The target is the cell division protein ZapA from the candidate bacterial division WOR-3: METFVIKVLDREYSVRADSDSGHVLRIARIVDKKMRQIDRKFSHGSTARTAVLACMNLVDEYLKESKENTDWATRRIGTLIEKLDSVL
The starting design is an antibody Fv, with H: marking the heavy chain, L: the light chain, and residues numbered sequentially along each: VH: EVKLVESGGDLVKPGGSLKLSCAASGFTFSDHDMSWVRQTPDKRLEWVATIGKKGDLTYYPDSVKGRFTISRDNAKNTLYLQMSSLKSEDTAMYYCARLAGHSDDYFDYWGQGTTVTVSS VL: DIELTQSPSSLTVTAGEKVTMSCKSSQSLDGLFGGDNELTWYQQKPGQPPKLLIYWTDERASGVPDRFTGSGSGRDFTLTISSVQAEDLAVYYCQNENNGLITFGAGTKLELK

Co-folded model of the target and the binder:
Amino acid sequence: METFVIKVLDREYSVRADSDSGHVLRIARIVDKKMRQIDRKFSHGSTARTAVLACMNLVDEYLKESKENTDWATRRIGTLIEKLDSVL
Amino acid sequence: EVKLVESGGDLVKPGGSLKLSCAASGFTFSDHDMSWVRQTPDKRLEWVATIGKKGDLTYYPDSVKGRFTISRDNAKNTLYLQMSSLKSEDTAMYYCARLAGHSDDYFDYWGQGTTVTVSS
Amino acid sequence: DIELTQSPSSLTVTAGEKVTMSCKSSQSLDGLFGGDNELTWYQQKPGQPPKLLIYWTDERASGVPDRFTGSGSGRDFTLTISSVQAEDLAVYYCQNENNGLITFGAGTKLELK
């Protein structure tokens, strides 16, 4: 368990995590970028509101990627089944 | 007045190694994330690597991950790309490109490029 | 992974004509709750490196003439040149950045008759 210093919307935070520094900093950069994208467009919300919207966008992206990966895997398995059927 | 000058491009055999440099001037180098972007002979642009302004984060596409290493020396205003295990598909014009200081999603300046040819 | 598909691959037009070219993303670049992922356009003239033209979908870079207009949302983005000039002969590339990963379209080549 190590302490890392991250920077989000030009503010520093100390976080404790059981991970390498590259991973923690990469996550922090993703969060910072999402918050800046919202802050740039809507520059009048509280930091808390900005963080909630950033989290919601991140969760949306995660759920969309999970569906896409499942759909791809389903199509690939279907292709393999067709190939097996043609030989059998 | 922003200048990015790449060097180190050469003819190399498959499996070989090469190190590219980019000399930066006319701006505060340490304020900008930097990237390498290559243009293949068919004129496609392919992103190769990005390094954060502090040198603490690096990003690579799967096509070069494990073979290429981006680095920077902020005291010398120089960006580097160490390439190893080179393949024929790495043949391209390699550009040094600057990400805008207020954003890391687009390149506001590009160098002239240096040519890497990977051939038997 | 986001893929960017540009169309057409090439255009041949007469000087003074209006030109429109397309960049389509495999996924929406909009944030569902705001904070859009932005699309960028570059111009590359023969023998030159790419040059920034449009950023954040519709913001012209410094020195870019008013005849260049970027637009779009979701998956569909457009670069329009209202009256093509001889110096606009170039290949035009779209680009997106998503969580540190950068993707370019294959380009649209603009030629004059």

Structures and effects on binding are both computed, the effects from scores of the modelled interface, and nothing here has been measured at the bench.

The first mutant carries two replacements in CDR-L1, L:L32R/L:G35L. In the starting design, which is the first incumbent, L:L32 makes a backbone hydrogen bond to the target's N57 and lies against its D60. L:G35 sits close to the target's Q37, I38, K41 and F42 but makes only slight contact. The mutant is predicted to bind more weakly, so the incumbent stays. The new side chains cannot be placed reliably in the model, so their contacts are unknown. One possible reason is size, since leucine needs room that glycine does not, but the two replacements are not separated here.

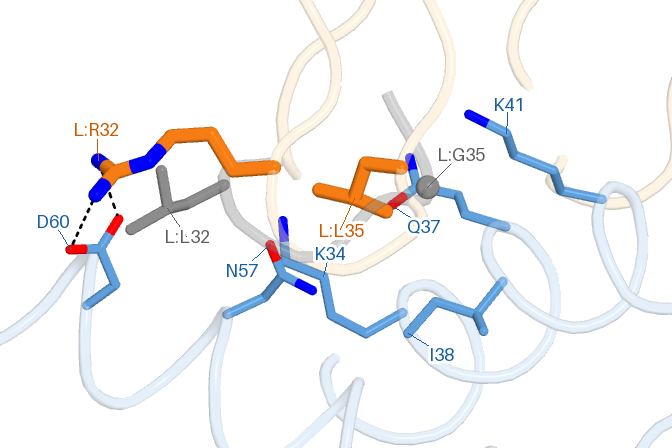
Close-up of L:G35L and L:L32R near the target's Q37, I38, K41, N57 and D60, with the old side chains in gray, the new ones in orange and the target's residues in blue. Dashes in these pictures mark polar contacts in a single prediction; the description keeps to bonds found in a majority of the models.

The next mutant is H:D33E/H:L57R. H:D33, in CDR-H1, forms a salt bridge with the target's R29. H:L57, in CDR-H2, rests its greasy side chain against the target's L25 and R26. The pair comes out behind in the prediction, and the incumbent is kept. Again the model gives no dependable position for either new residue. H:D33E preserves the negative charge, whereas H:L57R brings a positive charge close to the target's R26, so repulsion may contribute. That remains an inference, because the replacements are made together.

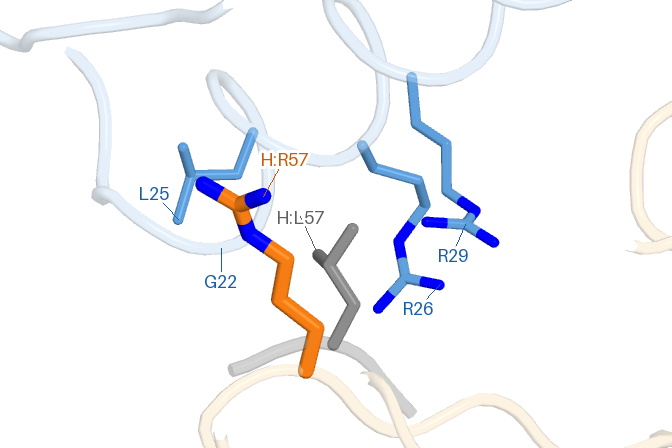
Close-up of H:L57R, laid onto the earlier design's pose, beside the target's G22, L25, R26 and R29.

Now a single replacement in CDR-H3, H:D104N. In the incumbent, H:D104 forms a second salt bridge with the target's R29, alongside the one from H:D33. The replacement is predicted to be harmful, and H:D104 remains. Where H:N104 settles is too uncertain to say. Asparagine is close to aspartate in size but has no charge, so the likely cost is a lost ionic attraction to R29.

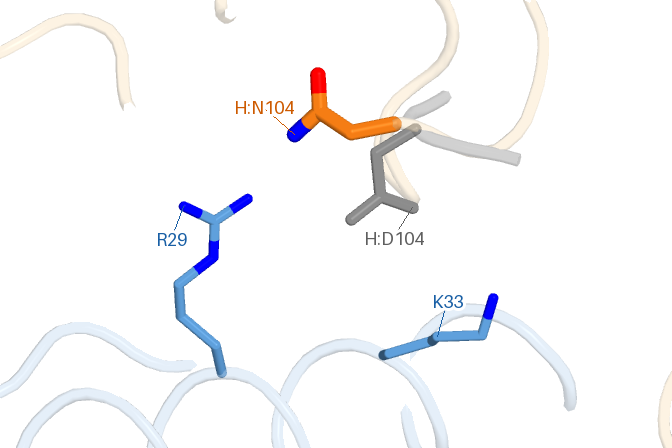
Close-up of H:D104N with the target's R29 and K33.

The next mutant, H:D33Y/L:F33W, changes position 33 in both chains. H:D33 is the CDR-H1 partner of the target's R29. L:F33, in CDR-L1, lies against the target's M56 and N57 and also makes a backbone hydrogen bond to N57. Predicted binding is reduced, and the incumbent survives. Neither new aromatic residue has a trustworthy position in the model. Tyrosine cannot supply the negative charge that aspartate offers R29, which may explain part of the result, but the share due to the larger L:W33 is unknown.

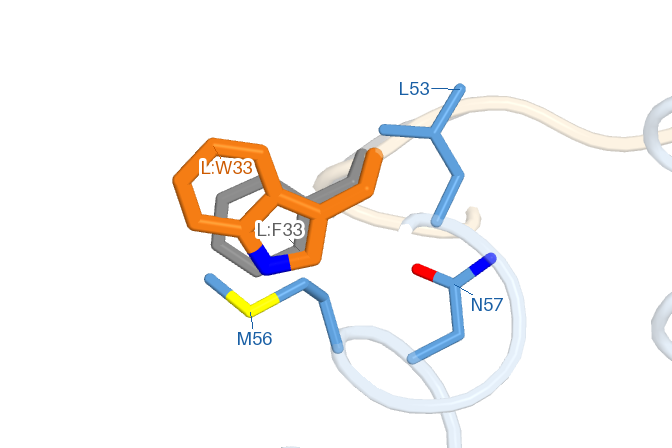
Close-up of L:F33W with the target's L53, M56 and N57.

Four replacements come together in H:L57R/H:D105E/L:L32I/L:G35S. H:L57 again covers the target's L25 and R26, and H:D105, in CDR-H3, just grazes K33. L:L32 has its backbone hydrogen bond to N57 and its contact with D60, while L:G35 lies lightly near Q37, I38, K41 and F42. The combination is predicted to be severely damaging, and none of it is carried forward. Its contacts cannot be read with confidence. Placing arginine at H:57, beside the target's own R26, is a plausible source of repulsion, though nothing isolates it from the other three replacements.

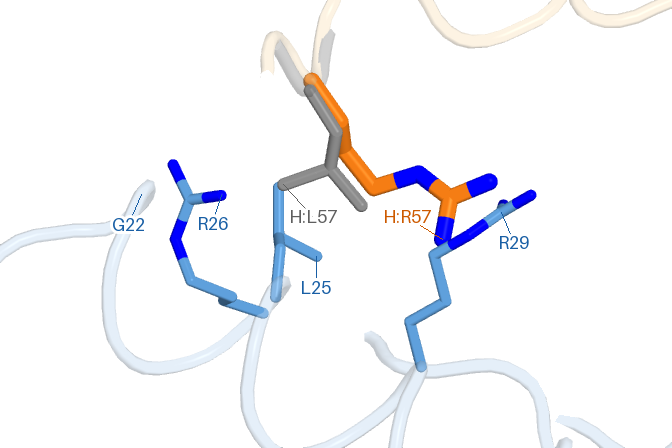
Close-up of H:L57R, laid onto the earlier design's pose, with the target's G22, L25, R26 and R29.

The next mutant is H:L57K/L:G31E/L:G35S/L:E38R. H:L57 makes its usual contact with the target's L25 and R26. L:G31 touches N57 only lightly, L:G35 is the loosely contacting glycine already met, and L:E38 forms a salt bridge with the target's R40. Predicted binding is greatly reduced, and the incumbent stands. No reliable contacts can be given for the new residues. Two of them, H:K57 and L:R38, put positive charge near target arginines, so repulsion is a reasonable suspicion, but only for the group as a whole.

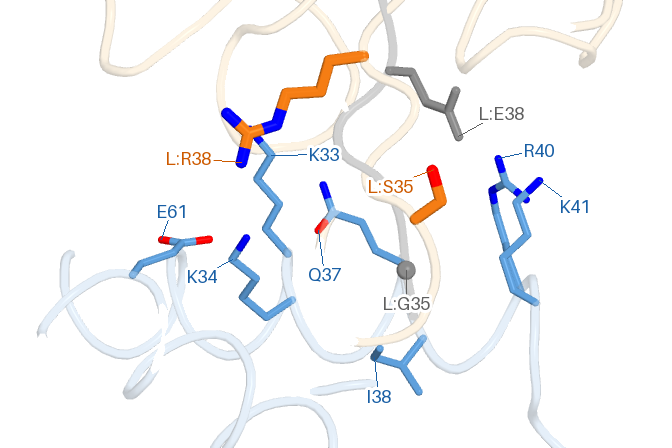
Close-up of L:E38R and L:G35S with the target's K33, K34, Q37, I38, R40, K41 and E61.

H:T58V is a single replacement in CDR-H2. H:T58 reaches the target through its backbone, which hydrogen-bonds to R26. Predicted binding is essentially unchanged, so the replacement is tolerated but not adopted. In the model, H:V58 keeps only a light contact with R26, and the distant salt bridge between L:E38 and the target's R40 is also missing. These losses would suggest a penalty, so the contacts do not explain the neutral result.

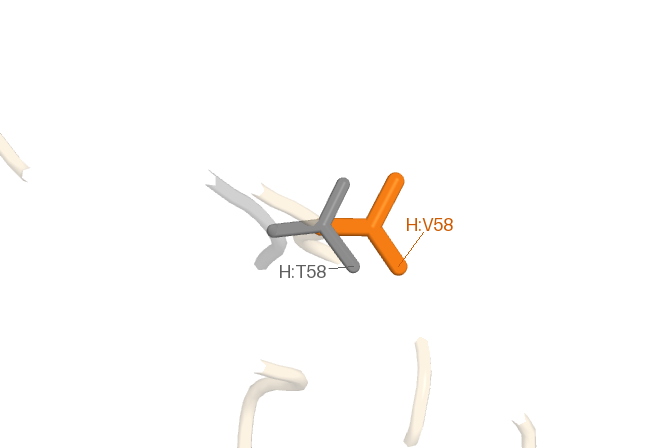
Close-up of H:T58V, with no target residue close enough to be drawn.

L:G31S is another single replacement, this time in CDR-L1, where L:G31 grazes the target's N57. It is predicted to be harmless, with no clear gain, and the incumbent again stays. L:S31 lightly touches both Q37 and N57. Nearby, L:F33 gains a contact with the target's L53, while L:G34 loses its backbone hydrogen bond to N57. Perhaps the gain and the loss roughly cancel; serine is also small enough to be a modest change from glycine.

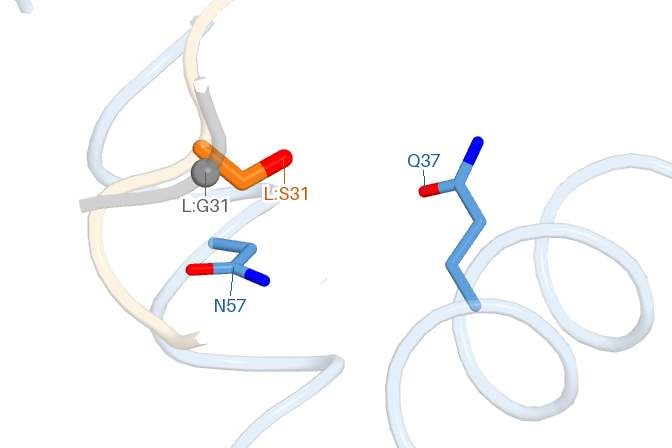
Close-up of L:G31S with the target's Q37 and N57.

H:K53D reverses a charge in CDR-H2. H:K53 has no lasting contact with the target, although the target's R29 is within reach of this loop. The replacement comes out ahead in the prediction and becomes the new incumbent. H:D53 now forms a salt bridge with R29, and L:E97 adds a backbone hydrogen bond to the target's K33. The likely reason is charge: aspartate attracts the arginine that lysine would repel.

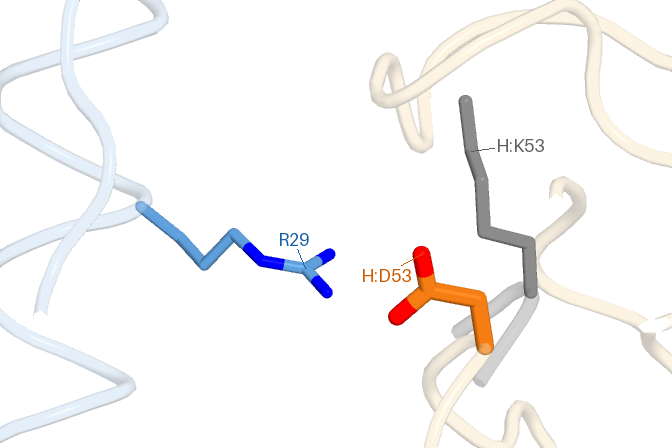
Close-up of H:K53D with the target's R29.

From this incumbent, H:D53K/L:L101R restores the lysine and also changes CDR-L3. H:D53 holds its salt bridge to the target's R29, while L:L101 has no steady contact with the target. The mutant is predicted to bind more weakly, so H:D53 is retained. Neither H:K53 nor L:R101 makes a stable contact, and the backbone hydrogen bond from L:E97 to K33 disappears. Losing the negative charge opposite R29 is a sensible explanation, in keeping with the previous mutant, though L:L101R may also play a part.

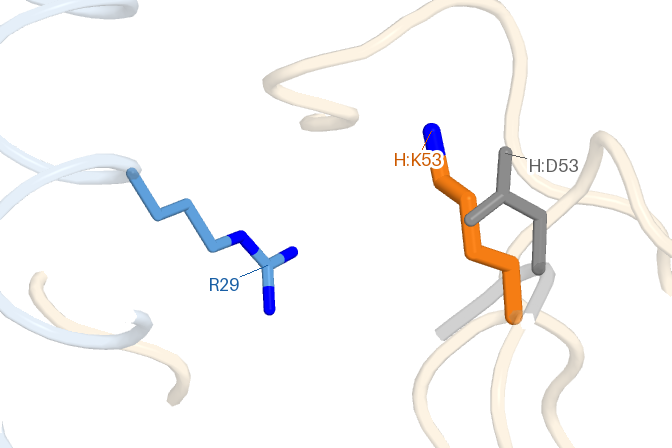
Close-up of H:D53K with the target's R29.

The next mutant is H:S103N/H:D104N/L:D36G/L:L101P. In the current incumbent, H:S103 and H:D104 have no steady target contact, and neither does L:L101. L:D36, by contrast, lies against the target's K41 and forms a salt bridge with it. The combination is predicted to be advantageous, and all four replacements enter the new incumbent. The side chain of H:N103 hydrogen-bonds to the backbone of the target's R29, and the residue also lies against R29, hydrogen-bonds to D32 and makes a backbone hydrogen bond to R36. H:N104 only brushes R36, L:G36 makes a backbone hydrogen bond to Q37, and L:P101 remains without contact. H:H102 now rests against K7. The polar side chain of H:N103 probably helps, but the four effects cannot be separated.

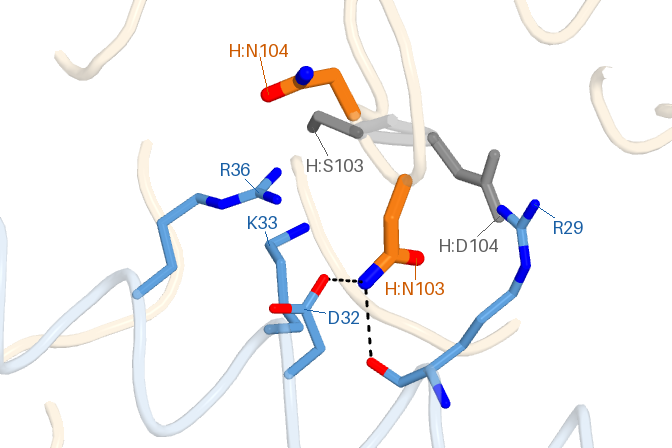
Close-up of H:S103N and H:D104N with the target's R29, D32, K33 and R36.

H:D33N/H:G52Q returns to the surroundings of the target's R29. H:D33 forms a salt bridge with it, and H:G52, in CDR-H2, touches it slightly. Predicted binding is reduced, and the incumbent holds. H:N33 has no steady contact, while H:Q52 still only skims R29. Elsewhere, H:D53 loses its salt bridge with R29 and H:L57 its contact there, H:H102 moves from K7 to R36, H:D105 takes up a salt bridge with R29, and L:E38 hydrogen-bonds to Q37. Neutral asparagine cannot replace the charge pairing of H:D33, which may be the main cost, although H:G52Q is not ruled out.

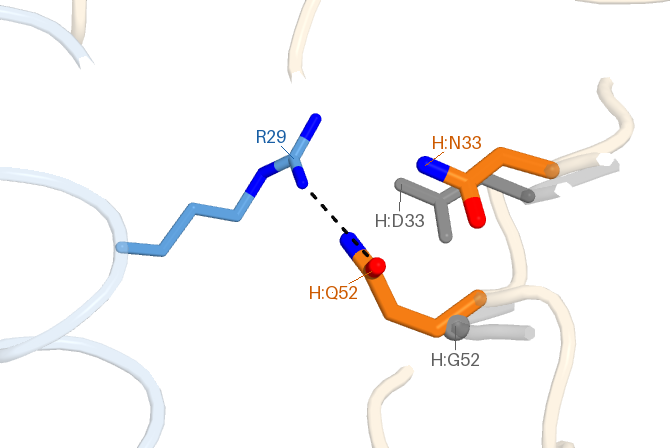
Close-up of H:G52Q and H:D33N with the target's R29.

H:N103G tests one CDR-H3 position alone. H:N103 bonds to the backbone of the target's R29, to D32 and, through its own backbone, to R36. The replacement is predicted to be strongly harmful, and H:N103 stays. H:G103 retains only faint contacts with D32, K33 and R36. H:D53 loses its salt bridge to R29, and L:N99 its contact with I30. New links appear from H:N104 to R40, from H:D105 to R29 and from the backbone of L:N98 to K33, yet they evidently do not compensate. The simplest inference is that glycine has no side chain with which to make the asparagine's polar contacts.

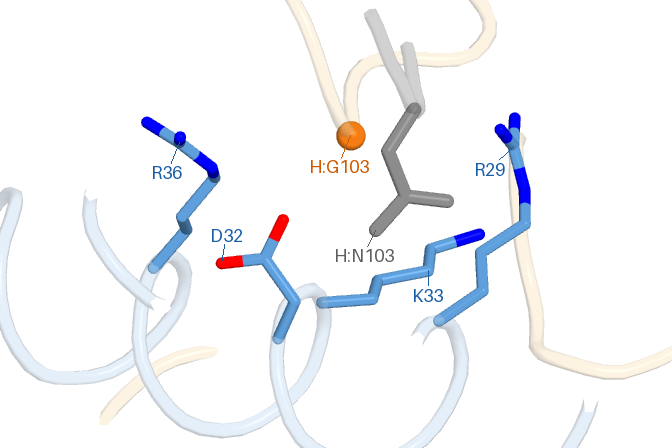
Close-up of H:N103G with the target's R29, D32, K33 and R36.

The next mutant, H:L57I/H:F107L, exchanges greasy residues for greasy residues. In the incumbent, H:L57 rests against the target's G22, L25, R26 and R29, while H:F107, in CDR-H3, has no steady contact. The pair is predicted to be helpful, and both replacements are carried forward. H:I57 still covers L25, R26 and R29 but no longer G22. H:L107 remains out of contact, and a salt bridge between H:D105 and K33 is lost. The contacts do not account for the improvement; they show only that H:57 stays hydrophobic.

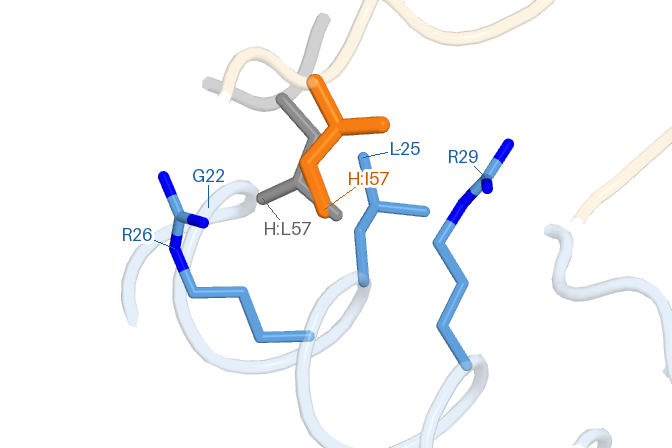
Close-up of H:L57I with the target's G22, L25, R26 and R29.

L:G34R/L:E38M alters CDR-L1 twice. L:G34 makes a backbone hydrogen bond to the target's N57. L:E38 lies against R40 and forms salt bridges with both R40 and K41. The mutant falls far behind in the prediction, and the incumbent is unchanged. L:R34 now sits against F42 and L:M38 against Q37. H:N104 gains a hydrogen bond to R40 and L:D58 a salt bridge to K41, while H:N103 loses its backbone hydrogen bond to R36. Methionine has no charge to offer R40 and K41, a likely part of the loss, but L:G34R may matter as much.

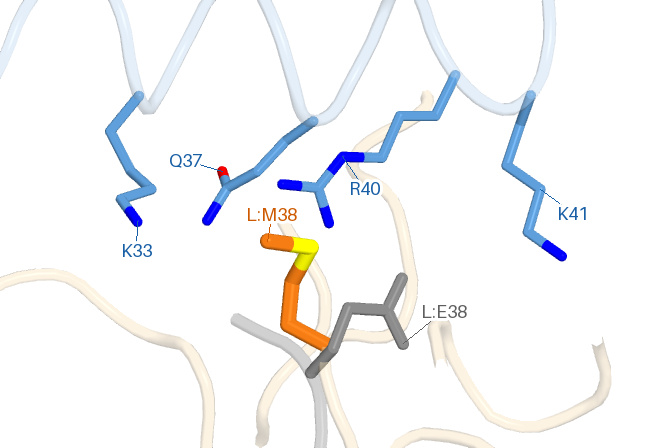
Close-up of L:E38M with the target's K33, Q37, R40 and K41.

The overall best is therefore the mutant that introduced H:L57I/H:F107L, which also carries H:K53D, H:S103N, H:D104N, L:D36G and L:L101P. It is predicted to bind far more tightly than the starting design, though its modelled interface earns only moderate confidence: VH: EVKLVESGGDLVKPGGSLKLSCAASGFTFSDHDMSWVRQTPDKRLEWVATIGDKGDITYYPDSVKGRFTISRDNAKNTLYLQMSSLKSEDTAMYYCARLAGHNNDYLDYWGQGTTVTVSS VL: DIELTQSPSSLTVTAGEKVTMSCKSSQSLDGLFGGGNELTWYQQKPGQPPKLLIYWTDERASGVPDRFTGSGSGRDFTLTISSVQAEDLAVYYCQNENNGPITFGAGTKLELK

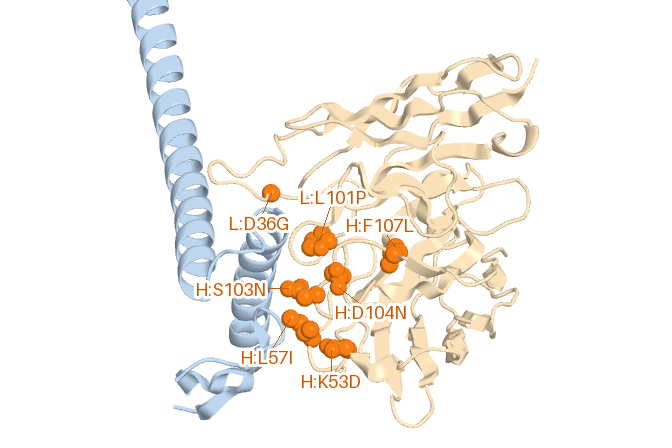
The whole final complex, with the target in pale blue, the binder in pale orange and the side chains that differ from the start as orange spheres.

What the predictions favor on this target is negative charge facing a strongly positive surface. The clearest site is H:53, where aspartate pairs with the target's R29 and lysine does not. H:D33 serves the same arginine, and glutamate, tyrosine and asparagine there all occur in weaker mutants, though always with a second replacement. L:E38 faces R40 and K41, and both arginine and methionine appear there only in much weaker combinations. Not every acid is essential, however: H:D104N is harmful alone in the starting design but is part of a later, better combination, as is L:D36G, which gives up a salt bridge to K41.

At H:103 the predictions favor asparagine, whose polar side chain reaches R29 and D32; glycine there is strongly damaging on its own. H:57 calls for a hydrophobic residue over L25 and R26. Leucine and isoleucine both serve, while arginine and lysine appear only in losing combinations. In CDR-L1, caution suits the glycines: L:G31S is tolerated, but larger or charged residues at L:31, L:34 and L:35, and even serine at L:35, occur only in weaker mutants whose causes are not separated. The thing most worth avoiding is added positive charge close to the target's arginines and lysines.